Edits to a minibinder against shikimate kinase from Thermomicrobia

The binder covered a patch of shikimate kinase made of a strand, the loop following it and parts of several helices, where nonpolar side chains lay among charged ones. It met this surface with its first and third helices. Every structure and every gain or loss in binding described here was a computational prediction, and none was checked by experiment.

Target sequence: MKIALVGGCGSGKTTIAAELKRAGHDAYIVGQEHSEVRTLWAVRSPEAVVYLHVTLDAVRERRGEHWPGWLYKKQQQRLKNAYEAADVLVNTAEQTVEESVEAILAMFPGDGDHESSAD

Starting binder: GPSPEEKEEMEEIEEEIENLIEEVEKKDPEIARILRIILKFVITSGNLIAYKVFLDIVALILIKLAAQ

The two are predicted to dock like this:
């Protein structure tokens, strides 16, 4: 499944994308948080959009205590359209990367496995 | 010099630009070649604003190519 991952700096996009690729999905990150082009997340025609939420406190724990609040807010503004369009919302602030990956995989039927639709 | 946060942003933006140029290459390899030359100048500048502006230029080019 072609999955676009969006989220601010510190959301774990790169690591989560790598794990989804290991699970057989065509997962990739989109740097929407850096872009004023509102539709950047859509350019490669993803089949699904996953929004990775992160809090300012979590960003500061992961990327440094001096991470600017104004930068966090600006990134959230740039992500607004992707947030509204997302098929899956994952709160990465309070869980591990493994828990986030598990939540995403549970949300997508037909993860490339023959028997994924047994239920 | 740029802050650690700004350096991290520049690295992430560069990666995104490279990914978009790969998509441009599928549509028009000559445009992609020119964009890679320009990317070298952007990286050399060390200027975060230049990175952000170029990212959005490449995004708009890809959108135009994808619409044809």
């Amino acid at each position: 499944m072609k999955i676009a991952l969006v989220g601010g700096c510190g959301s774990g996009k790169t690591t989560i994308a790598a794990e989804l690729k290991r699970a057989g999905h065509d997962a990739y990150i989109v740097g929407q948080e850096h872009s004023e082009v509102r539709t950047l997340w859509a350019v490669r025609s993803p089949e699904a959009v996953v929004y990775l939420h992160v809090t300012l406190d979590a960003v500061r724990e992961r990327r440094g205590e001096h991470w600017p609040g104004w930068l966090y807010k600006k990134q959230q503004q740039r992500l607004k359209n992707a947030y509204e369009a997302a098929d899956v919302l994952v709160n990465t602030a309070e869980q591990t990367v493994e828990e986030s990956v598990e939540a995403i995989l549970a949300m997508f039927p037909g993860d490339g496995d023959h028997e994924s639709s047994a239920d | 010099g740029p802050s650690p946060e700004e350096k991290e942003e520049m690295e992430e933006i560069e990666e995104e630009i490279e990914n978009l140029i790969e998509e441009v290459e599928k549509k028009d390899p000559e445009i992609a070649r020119i964009l890679r030359i320009i990317l070298k100048f952007v990286i050399t500048s060390g200027n975060l604003i230049a990175y952000k502006v170029f990212l959005d230029i490449v995004a708009l080019i890809l959108i135009k190519l994808a619409a044809q």

Each variant was made by editing the baseline, meaning the best binder so far, and was compared with it. The starting binder was the first baseline.

1. K52E came out far ahead in the prediction. In the binder's third helix, K52 had placed a positive charge near the target's R78. Glutamate formed salt bridges with both R78 and K74 of the target, and binder E9 gained a hydrogen bond to target Q75. Turning repulsion into attraction probably explained the gain, and this variant became the baseline.

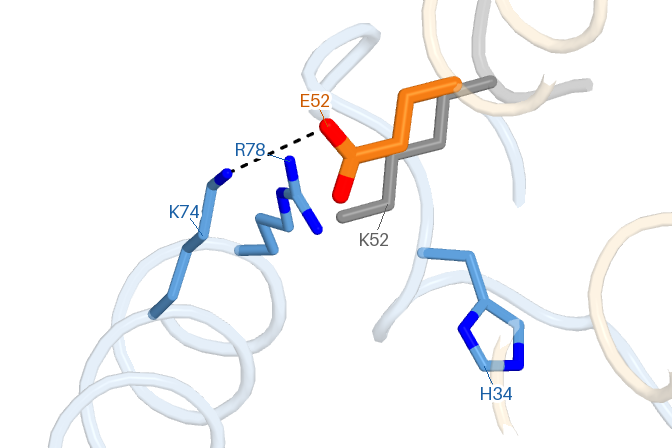
K52E, with the old side chain in gray, the new one in orange and target residues H34, K74 and R78 in blue. The close-ups each come from a single predicted structure, whose polar contacts are dashed; some don't hold up in repeat predictions, and the text doesn't count them.

2. L55E fell behind in the prediction and was dropped. The third-helix leucine had rested against target H34 and S35, whereas glutamate only grazed G31 and H34. Binder E16 also lost its hydrogen bond to the target backbone. A nonpolar side chain seemed to cover this loop better than a carboxylate, which prefers to stay in water.

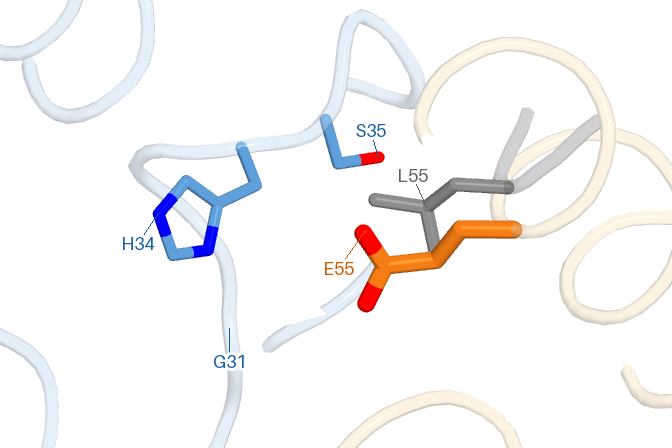
L55E beside target G31, H34 and S35.

3. With A59Q, the design came out far behind. The small third-helix alanine had sat against target V37, and with glutamine the binder could not be placed reliably. The longer side chain may have lacked room, though there were no dependable contacts to confirm this. Alanine stayed.

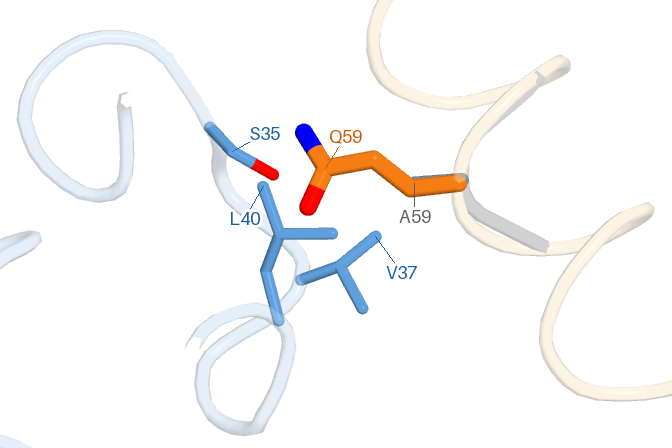
A59Q laid onto the earlier design's pose, near target S35, V37 and L40.

4. The prediction put L39F+I49E+E52K far behind, and the baseline held. Binder positions 39, in the second helix, and 49, in the third, made no lasting target contact before or after. The restored K52 touched target H34 but gave up the salt bridges to K74 and R78. Variant 1 made this reversal the likeliest cause, although the other edits could have contributed.

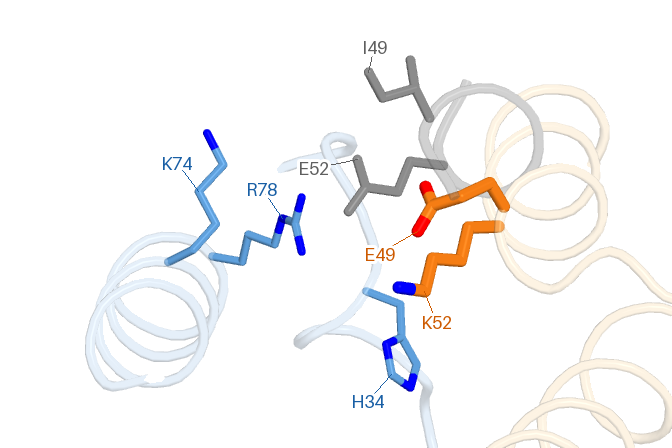
E52K and I49E with target H34, K74 and R78.

5. E23W came out about level with the baseline and was not kept. The first-helix glutamate had both lain against target R44 and formed a salt bridge with it, while tryptophan retained only the packing. An aromatic ring can sit favorably against arginine, which may have offset the lost charge pair.

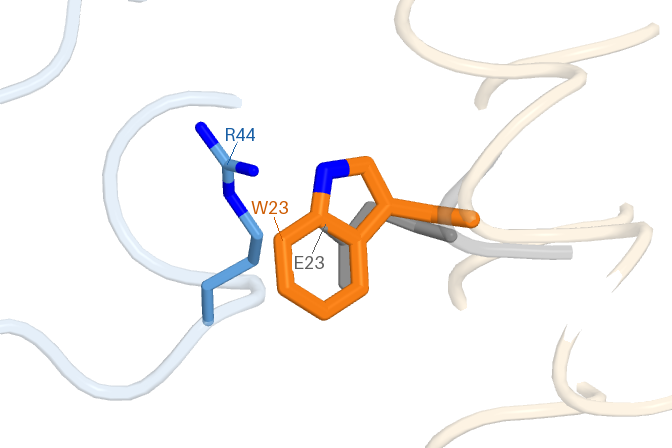
E23W next to target R44.

6. A59E finished far behind in the prediction and was discarded. As with glutamine, alanine's contact with target V37 gave way to a complex too uncertain to interpret. Since the neutral and charged replacements fared alike, their shared length was a more plausible problem than charge alone.

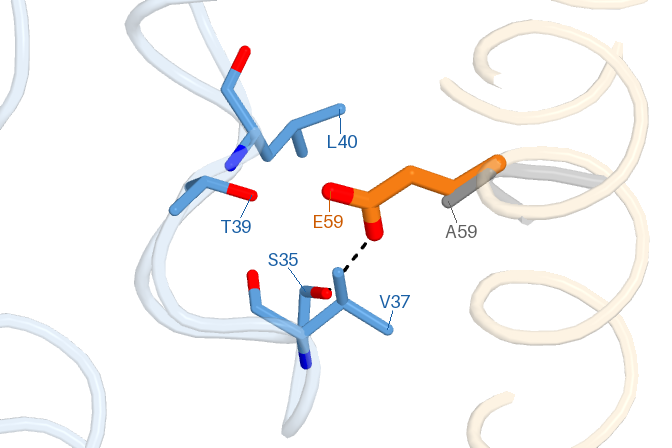
A59E among target S35, V37, T39 and L40.

7. E23D+L62V+I63W came out far behind, so none of its edits was retained. Binder D23 preserved the salt bridge to target R44 but lost the packing against it. In the third helix, V62 still met target V43, and W63 reached T39 and A42 as well as V43. Touching more residues did not ensure better predicted binding, and the contacts did not single out a cause.

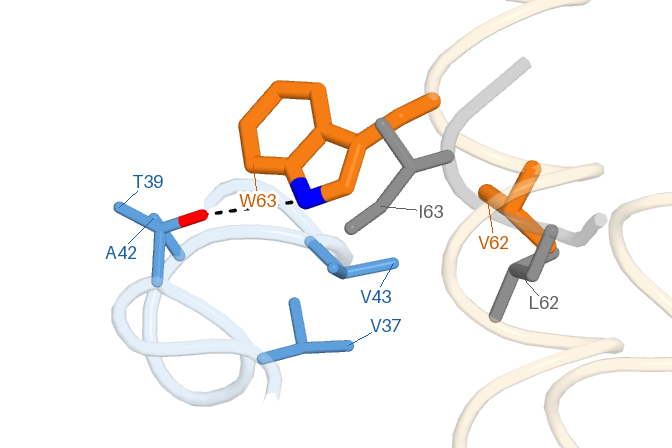
I63W and L62V facing target V37, T39, A42 and V43.

8. E52K+L60K+I63L landed far behind in the prediction and was set aside. Binder K60 and L63 maintained the contacts with target V37 and V43, respectively, but K52 again brought a positive charge close to target R78. Binder E9 also lost its contacts with target L71 and Q75. The renewed repulsion probably mattered, while any cost of the other edits could not be separated from it.

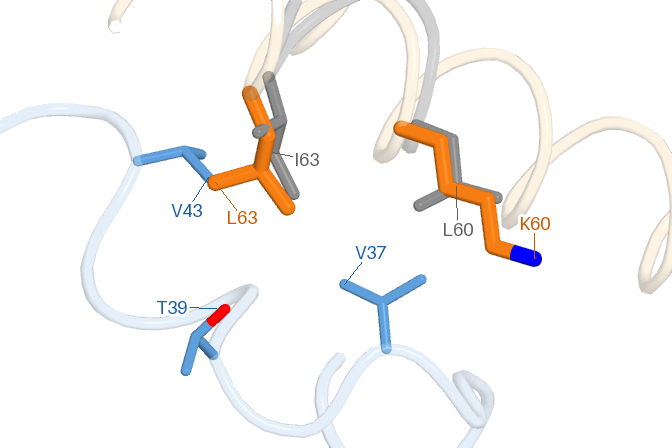
I63L and L60K with target V37, T39 and V43.

9. E9L+K27R+G46E came out ahead, and all three edits entered the baseline. In the first helix, L9 kept the contact with target L71 but gave up glutamate's hydrogen bonds to H34 and Q75. Binder positions 27, in the same helix, and 46, in a loop, had no consistent target partner in either form. Binder E52 also lost its bridge to target K74. These contacts did not explain the gain, and no single edit could be credited.

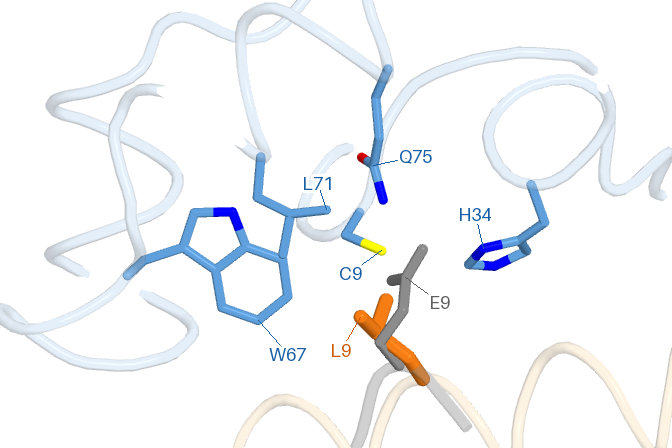
E9L near target C9, H34, W67, L71 and Q75.

10. For A59T, the prediction was roughly a tie, and alanine remained. Threonine held the contact with target V37 and added one with L40. Set beside the glutamine and glutamate variants, this suggested a site with room for a short branched side chain but not a long one.

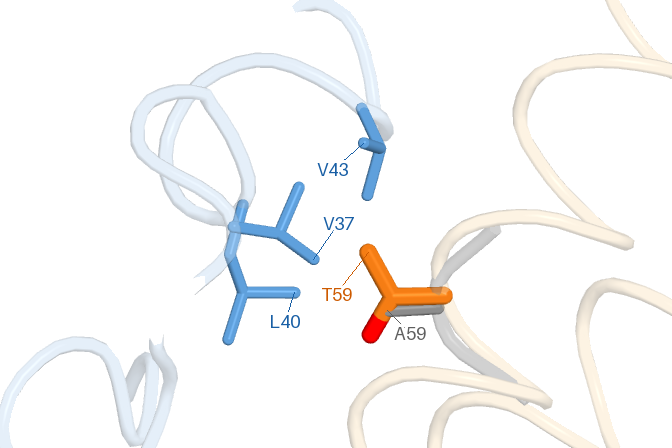
A59T beside target V37, L40 and V43.

11. L62D came out behind and was not adopted. Leucine had lain against target V43, which aspartate hardly reached, and binder A59 lost its contact with target V37. A short, charged side chain was presumably a poor partner for this nonpolar surface.

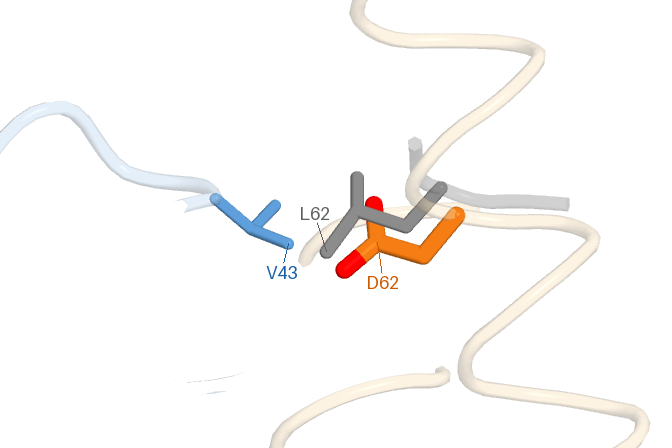
L62D opposite target V43.

12. The prediction placed E16M behind the baseline, which stood. In the first helix, glutamate had fitted against target V30 and G31 and hydrogen-bonded to the G31 backbone. Methionine extended the packing to target I29 but lost that bond, and binder E12 no longer packed against target H34. The backbone hydrogen bond appeared to be worth more than the added nonpolar contact.

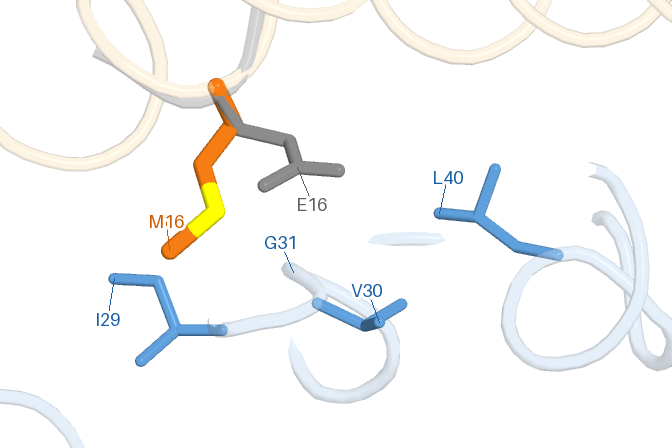
E16M with target I29, V30, G31 and L40.

13. E8L+L9F+L62E ended up behind and was dropped. In the first helix, L8 lost glutamate's salt bridge to target R63 and only brushed that residue. Binder F9 touched target C9, H34 and W67 in addition to L71, while binder E62 set a charge against target V43. Nearby, binder E5 lost contact with target W67, and binder E12 lost its own bridge to R63. Losing both bridges was a plausible cause, but the edits were not tested separately.

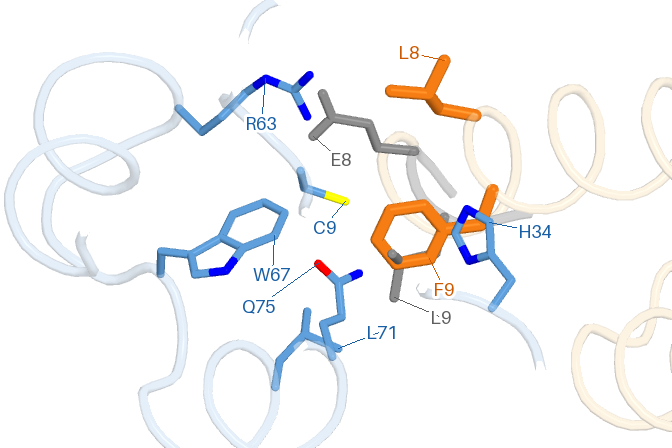
L9F and E8L among target C9, H34, R63, W67, L71 and Q75.

14. L9E+V24I+I49K drew about even in the prediction and was not carried forward. Binder E9 regained its hydrogen bonds to target H34 and Q75 while still touching L71, and the bridge from binder E52 to target K74 returned. Binder positions 24 and 49 stayed without stable target contacts. Unless those edits masked a difference, leucine and glutamate served similarly at position 9.

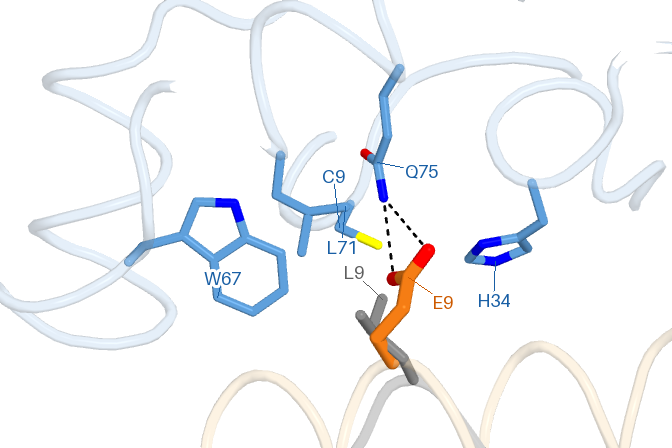
L9E near target C9, H34, W67, L71 and Q75.

15. A66I left the prediction essentially unchanged, and the baseline stayed. Near the end of the third helix, alanine had made no regular contact with the target, whereas isoleucine reached target V43. Binder L62 and I63 already touched that valine, so there was perhaps little left to gain.

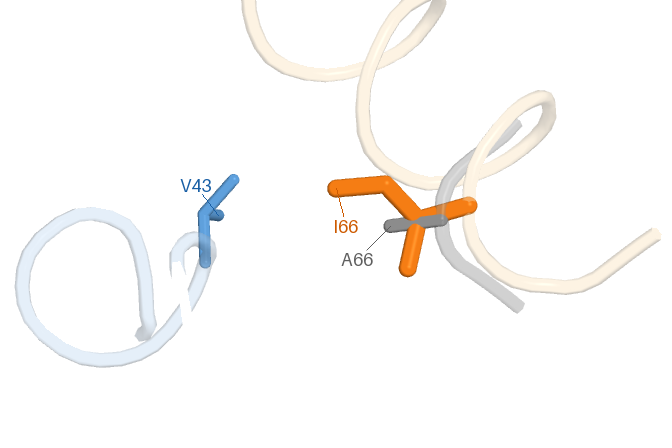
A66I beside target V43.

16. E5M came out ahead in the prediction and became the baseline. Early in the first helix, glutamate had leaned on target W67, while methionine lay against W67, P68 and L71 together. Binder E16 also gained a contact with target L40. A flexible, nonpolar side chain likely suited this hydrophobic cluster better than a charged one.

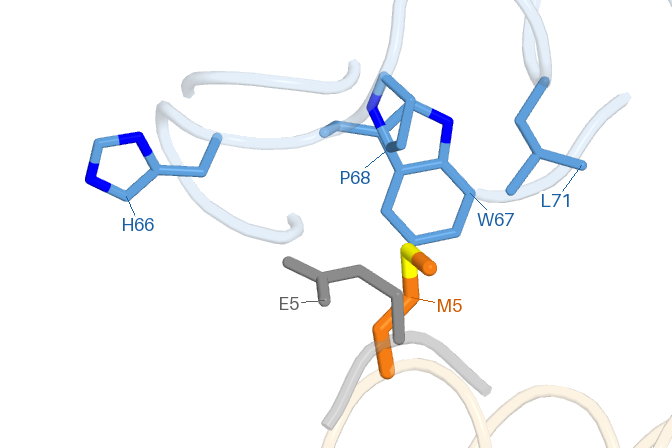
E5M with target H66, W67, P68 and L71.

The best design overall was variant 16, carrying E5M+E9L+K27R+G46E+K52E. It came out far ahead of the starting binder in the prediction, with a confidently modelled interface.

Final binder: GPSPMEKELMEEIEEEIENLIEEVEKRDPEIARILRIILKFVITSENLIAYEVFLDIVALILIKLAAQ

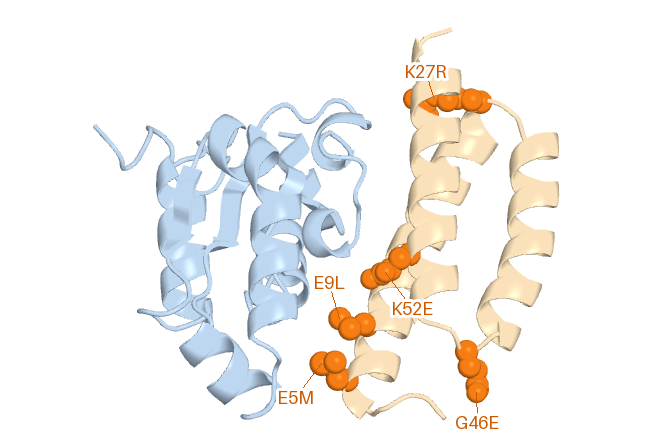
The whole final complex, with the target in pale blue, the binder in pale orange and the side chains that differ from the start as orange spheres.

Against this target, the predictions favored acidic side chains facing the arginines, most clearly binder E52 opposite target R78. Binder E8 and E12 paired with target R63, though their value was never isolated, and binder E23 paired with target R44, where tryptophan did about as well. Binder E16, bonded to the target's G31 backbone, was preferred to methionine. Binder D56 hydrogen-bonded to target S35 and the E36 backbone but was never varied.

Between these polar contacts, the predictions favored nonpolar side chains of fitting size: binder M5 on target W67, P68 and L71, binder L55 on target H34 and S35, and binder L62 on target V43. Binder L60 and I63 added to the cover of target V37 and V43, and position 9 appeared to accept leucine or glutamate. Position 59 called for a small residue such as alanine or threonine. The choices to avoid in the binder, by these predictions, were lysine at 52, a long side chain at 59, an acid at 55 or 62, and trading the hydrogen bond at 16 for extra packing.